# Fitting a Nanobody to a Strand Surface of THEM4

How can a binder grip a surface that mixes oily side chains with charges and exposed backbone? Nonpolar groups need close cover, while polar groups need partners to replace the water they lose. This site on acyl-coenzyme A thioesterase THEM4, from *Desulfofervidus auxilii*, posed both problems. All structures and outcomes here were computed, and none was measured.

Target sequence: MTLDSSYCFVCGSKNPKSLKIKVFYENGIAKTYYSFPPEYQGWKGFIHGGIIATLLDEIMAYAAGQLGPTMTIHLNITFRQALHPNEKVIVSGWIENKTNRKVETKAEMRRIIDNKIIATAEGVLLFVK

Starting nanobody: QVQLQESGGGLVQAGGSLRLSCAASGSTDSDWIMGWYRQAPGKQREFVAISFDGEIAYAGSVKGRFTISRDNAKNTVYLQMNSLEPEDTAVYYCNVVRDQELYWGQGTQVTVSA

A model of the two together, with the target as the first chain:
Amino acid sequence: MTLDSSYCFVCGSKNPKSLKIKVFYENGIAKTYYSFPPEYQGWKGFIHGGIIATLLDEIMAYAAGQLGPTMTIHLNITFRQALHPNEKVIVSGWIENKTNRKVETKAEMRRIIDNKIIATAEGVLLFVK
Amino acid sequence: QVQLQESGGGLVQAGGSLRLSCAASGSTDSDWIMGWYRQAPGKQREFVAISFDGEIAYAGSVKGRFTISRDNAKNTVYLQMNSLEPEDTAVYYCNVVRDQELYWGQGTQVTVSA
């Protein structure tokens, strides 16, 4: 199975609605900087938890992707603090464990100005093919 | 491979200013992520400032006092540090991201005396 993310709405270069995050790696940890504009609010003044979860899911997929193509089968999100529009964050994802069949990942989103945790995530991904 | 050359560190009295420079080898484009981190003795390396995707972000402890800038023609990032305090004493490291890889400089010492 060949996986193509070019139209991904988080990182895809061909999707005009993509967030177009740019991922880099430091010692195997996948990282991206981002700032959600007001269009991603849920309640007024608060970024929607679903889009926060989307970015955590994506960064974990990038972490696992260093080992080969995978598909996520489990995603667990814990929200710690509210995030407001235009606040700048760093999102980090890493591999906790792997087997021949699966990868277990973790991620966190931190607000840059005060380094406080916005949310954390755990993921399980299966190798494709 | 990217090589980073930092300069501009030194000793300065509290309230003073310094400007750090970090030149990167090779060509850059406007999409480079470039930044500054610092490490005080006995502490972990901490974020100071970053320039990414047309945006700029600062740690809360330096916002309003420090300014990051870049000169893409010279492949150079700068950190203008004003109103320096003894707590700013640290080794300052620049970093860049190219081709999804993070590169670090060797660091330059900044010492702020009371």

Numbering is sequential along each chain, with no antibody scheme. Residues belong to the binder unless marked as the target's.

Initially, CDR3 lay along target F24, Y25 and E26, and CDR2 covered target Y33 and K88. D31 and D53 paired with target K22, while the framework reached target I112 and I113. Each trial modified the working design, the best so far, and was compared with it.

## Trial 1: Y58F

Y58F, in CDR2, underperformed in silico. Tyrosine had only grazed target I112 and I113, yet without its hydroxyl the binder had no reliable placement. Such faint contacts did not explain the loss.

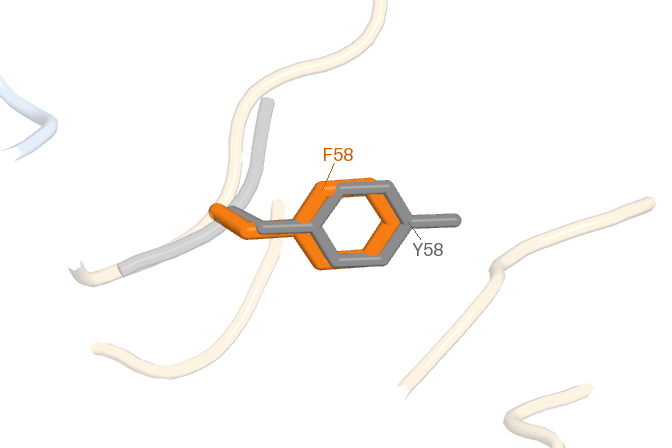
Y58F has no target residue near enough to draw; close-ups show old side chains in gray, new ones in orange and target residues in blue. Throughout, dashed lines are the polar contacts of just the one model drawn; a bond that most other predictions lack is treated as absent in the text.

## Trial 2: L102H

With L102H, the modelled interface deteriorated sharply. This CDR3 leucine had rested against target F24 and E26, whereas histidine gave no dependable binding geometry. A flat, polar ring was probably a poor substitute for branched hydrocarbon.

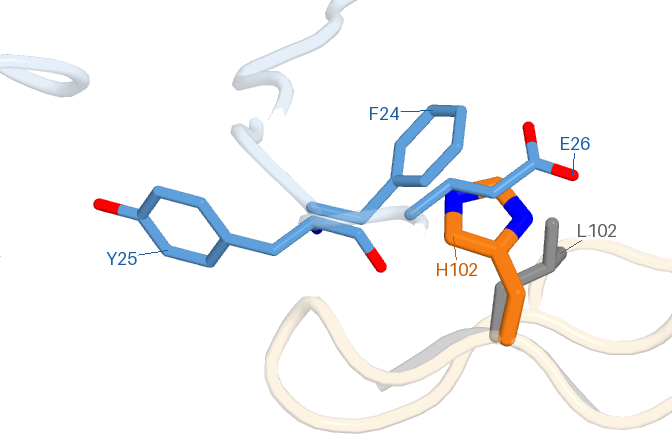
L102H, overlaid on the earlier pose, beside target F24, Y25 and E26.

## Trial 3: I56L

I56L made essentially no difference. Both isomers only brushed target K88, suggesting that branching mattered little at this CDR2 position. The working design kept isoleucine.

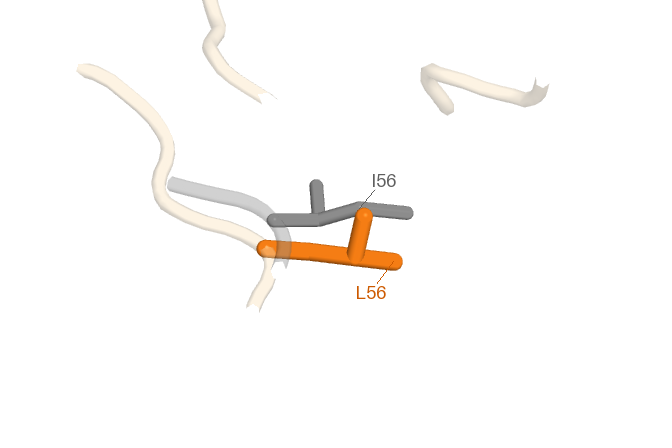
I56L, with no target residue in drawing range.

## Trial 4: I33T and L102I

Together, I33T and L102I underperformed heavily in silico. I33, in CDR1, had lightly touched target F24 and Y33, and L102 had lain against target F24 and E26. The variant's position was uncertain. Added polarity at 33 or shifted branching at 102 could have been responsible.

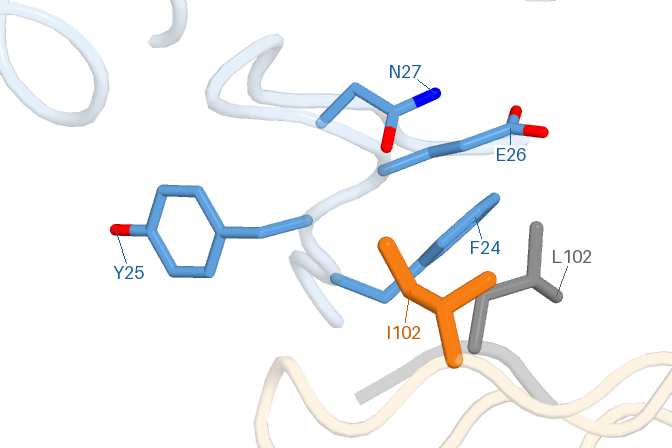
L102I, overlaid on the earlier pose, near target F24, Y25, E26 and N27.

## Trial 5: I50F and V97M

The modelled interface deteriorated greatly under I50F and V97M. I50, in CDR2, had nestled against target Y33, and V97, in CDR3, against target F24. No trustworthy complex emerged. Both swaps added bulk, so crowding was plausible at either site.

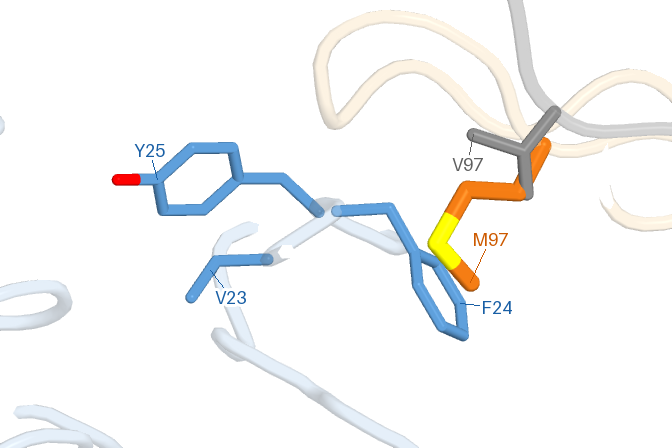
V97M, overlaid on the earlier pose, near target V23, F24 and Y25.

## Trial 6: I56V

I56V performed about as well as the working design and was not kept. Valine skimmed target K88 as isoleucine had, again suggesting a peripheral position.

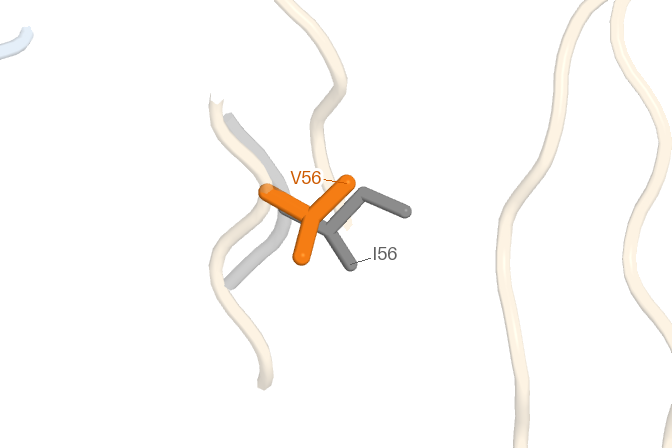
I56V, with no target residue close enough to show.

## Trial 7: F52W and E55D

The CDR2 pair F52W and E55D outperformed the working design in silico. Phenylalanine had packed against target Y33 and K88. Tryptophan kept both contacts, reached target Y34 and hydrogen-bonded to the backbone of target Y33. Its indole offers a broader face and an NH donor that phenylalanine lacks.

E55 had grazed target K88, and the shorter aspartate grazed target S35 too. The new contacts pointed toward tryptophan, but neither swap was tested alone. Both were carried forward.

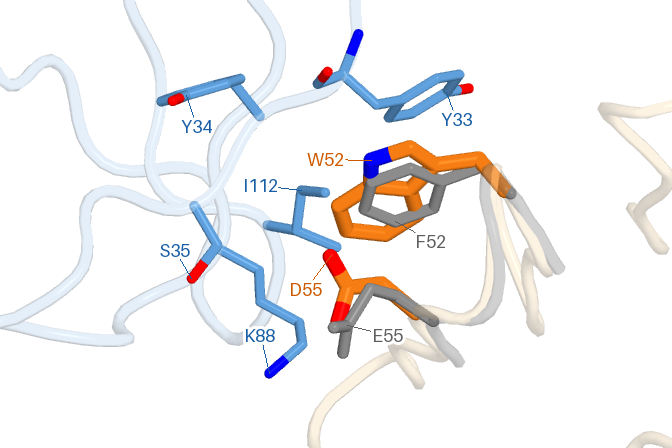
F52W and E55D among target Y33, Y34, S35, K88 and I112.

## Trial 8: I50N and L102Y

Combining I50N with L102Y made the modelled interface deteriorate severely. Isoleucine had covered target Y33, and leucine target F24 and E26, but the variant could not be placed reliably. A polar amide at 50 or a bulky phenol at 102 might have spoiled that packing.

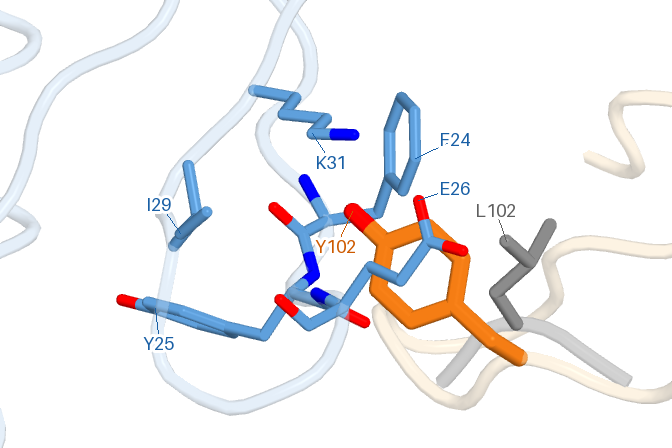
L102Y, overlaid on the earlier pose, near target F24, Y25, E26, I29 and K31.

## Trial 9: Q100W and L102F

Q100W with L102F underperformed by a wide margin in silico. Q100, in CDR3, had hydrogen-bonded to the backbone of target V23, and had met target Y25 through both packing and a backbone-to-backbone bond. With two large rings introduced, including one beside target F24, no credible pose remained. Losing glutamine's amide may have contributed.

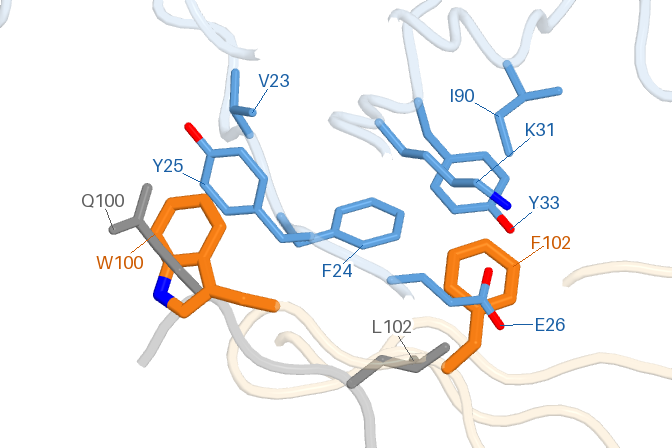
Q100W and L102F near target V23, F24, Y25, E26, K31, Y33 and I90.

## Trial 10: L102F

L102F alone also made the modelled interface deteriorate drastically. Leucine's fit against target F24 and E26 gave way to an uncertain placement. Phenylalanine is nonpolar too, so shape apparently mattered. Since this swap sufficed for a large loss, the previous trial could not establish the effect of Q100W.

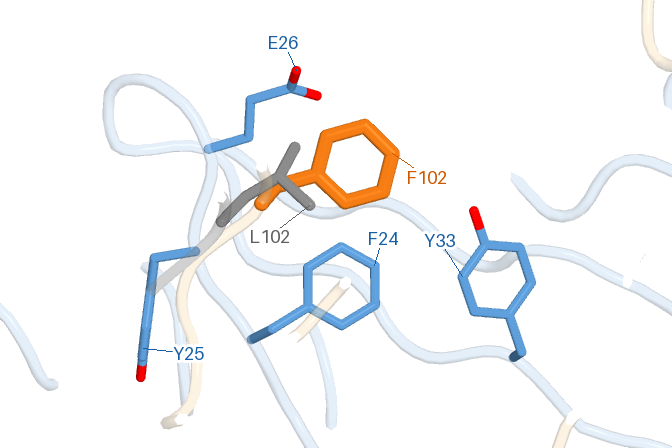
L102F beside target F24, Y25, E26 and Y33.

## Trial 11: I50T and D55E

I50T and D55E substantially underperformed in silico. I50 had packed against target Y33 and D55 had skirted target S35 and K88; afterward, the binding geometry was unresolved. Glutamate had been tolerated in the starting design, making threonine's hydroxyl the likelier problem, though this was not isolated.

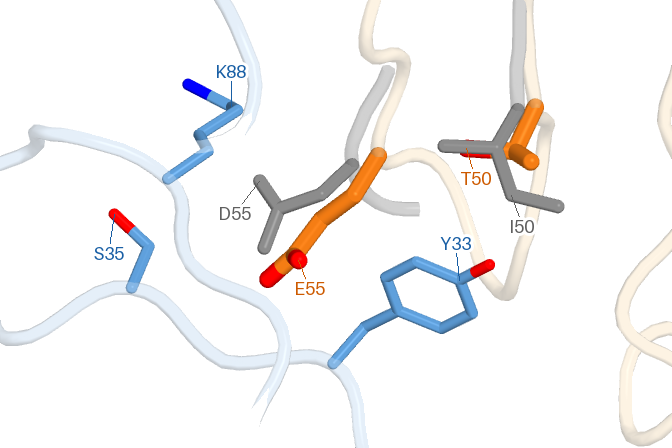
I50T and D55E, overlaid on the earlier pose, near target Y33, S35 and K88.

## Trial 12: W32A and E101K

The modelled interface improved with W32A and E101K. In CDR1, tryptophan had leaned on target K22, while alanine made no lasting contact. The salt bridge from D31 to target K22, seen in the starting design, reappeared. In CDR3, residue 101 only brushed target Y25 with either charge.

Removing the ring may have let the charged pair settle together, but the charge reversal could also have helped. Both swaps joined the working design.

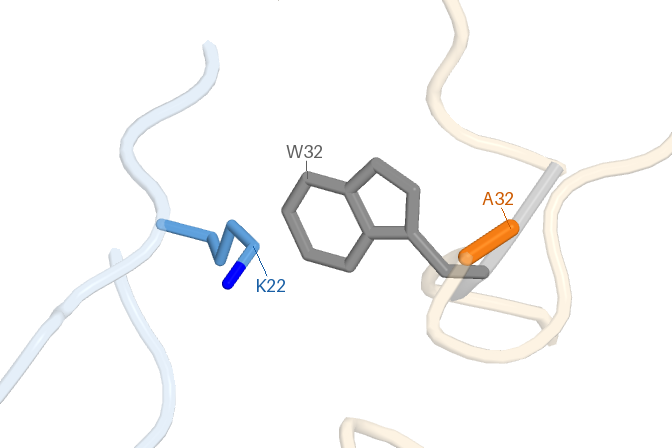
W32A beside target K22.

## Trial 13: K101F and L102R

K101F plus L102R underperformed in silico. Arginine preserved leucine's packing against target F24 and E26, adding a salt bridge to target E26 and a hydrogen bond to target Y33. Phenylalanine grazed target F24 as well as Y25, which lysine had also brushed.

More contacts thus did not guarantee a better design. The cost of desolvating arginine, or of losing lysine, may have outweighed them.

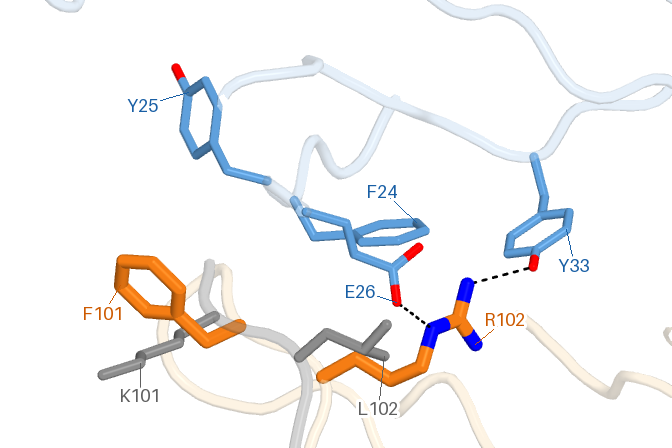
K101F and L102R near target F24, Y25, E26 and Y33.

## Trial 14: I50V

I50V outperformed the working design in silico and was adopted. Valine still packed against target Y33, although framework Y37 lost its hydrogen bond to that residue. The contacts did not explain the gain; perhaps one fewer carbon eased the fit while keeping it nonpolar.

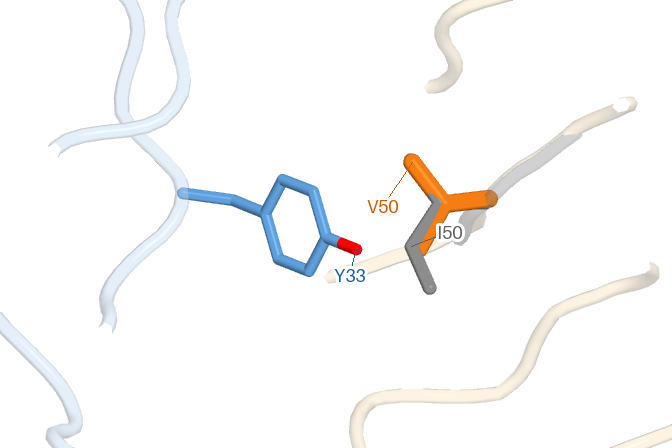
I50V against target Y33.

## Trial 15: V50E

After V50E, the modelled interface deteriorated steeply. Valine had sat against target Y33, but glutamate yielded no convincing complex. Burying a charge against that ring was probably costly, consistent with the losses in variants carrying asparagine or threonine here.

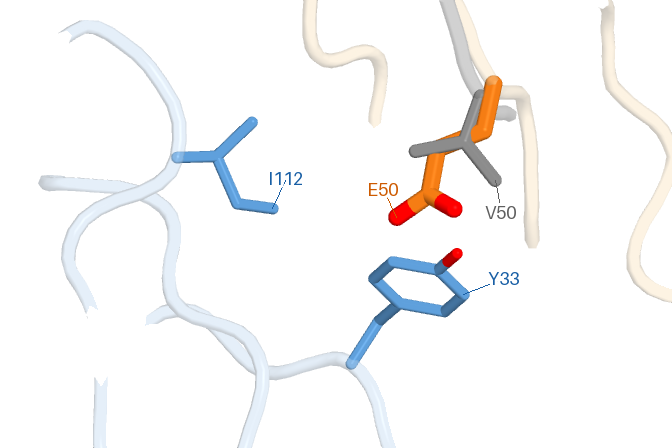
V50E, overlaid on the earlier pose, near target Y33 and I112.

## Trial 16: Y58F and R98V

Y58F with R98V left performance about level, and neither was retained. Either ring at 58 only grazed target I112 and I113, while CDR3 residue 98 made no persistent contact before or after. The earlier penalty for Y58F therefore seemed to depend on the surrounding sequence.

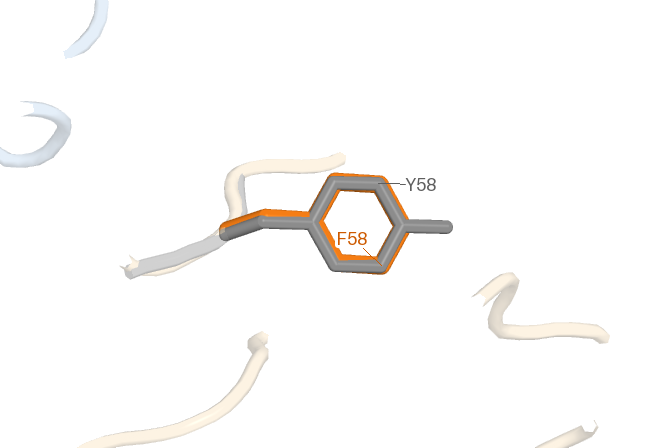
Y58F, with no target residue near enough to draw.

## Trial 17: R98V

On its own, R98V changed little, and the working design stood. Neither arginine nor valine engaged the target steadily, which probably explained why the charge was dispensable.

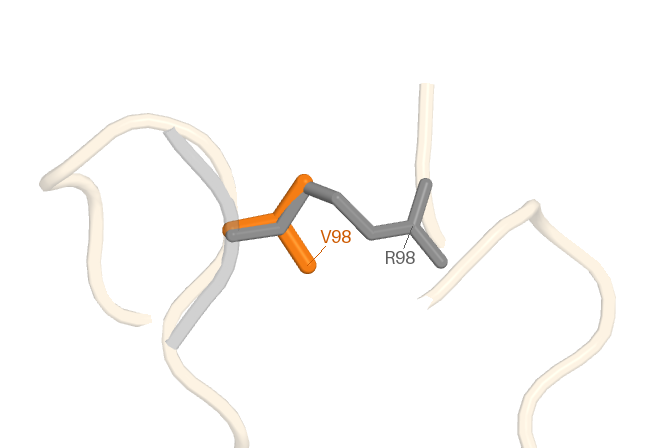
R98V, with no target residue in drawing range.

## The resulting design

The best design came from trial 14 and carried W32A, I50V, F52W, E55D and E101K. It far outperformed the start in silico, with a confidently predicted interface.

Final nanobody: QVQLQESGGGLVQAGGSLRLSCAASGSTDSDAIMGWYRQAPGKQREFVAVSWDGDIAYAGSVKGRFTISRDNAKNTVYLQMNSLEPEDTAVYYCNVVRDQKLYWGQGTQVTVSA

In this model, D55 formed a salt bridge with target K88, I33 packed against target F24 and Y33, and framework K63 rested on target I113.

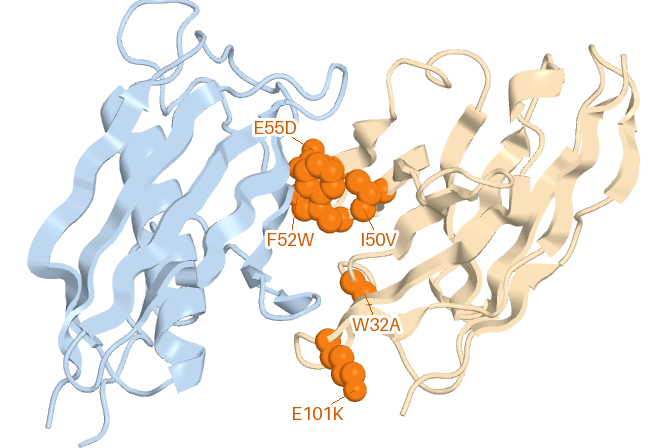
The final complex, with the target pale blue, the binder pale orange and side chains differing from the start as orange spheres.

## What this target wants

The predictions favored compact hydrocarbon against the target's aromatic rings: valine at 50 against target Y33, with V97 and L102 against target F24. Beside these, they favored tryptophan at 52, combining broad packing with a backbone hydrogen bond, in a design that also had aspartate at 55.

The modelled interface also rested on acidic D31, D53 and D55 facing target K22 and K88, and on Q100 bonding to the backbone of target V23 and Y25. F47 and A57 covered target I112, and G60 bonded to the backbone of target I113. Most of these positions were never varied. A small residue at 32 was favored together with lysine at 101, while 56 and 98 tolerated the swaps tried.

The predictions argued against polar or charged side chains at 50, and probably bulky ones too. They also argued against replacing L102, especially with a ring, since every variant that changed it underperformed.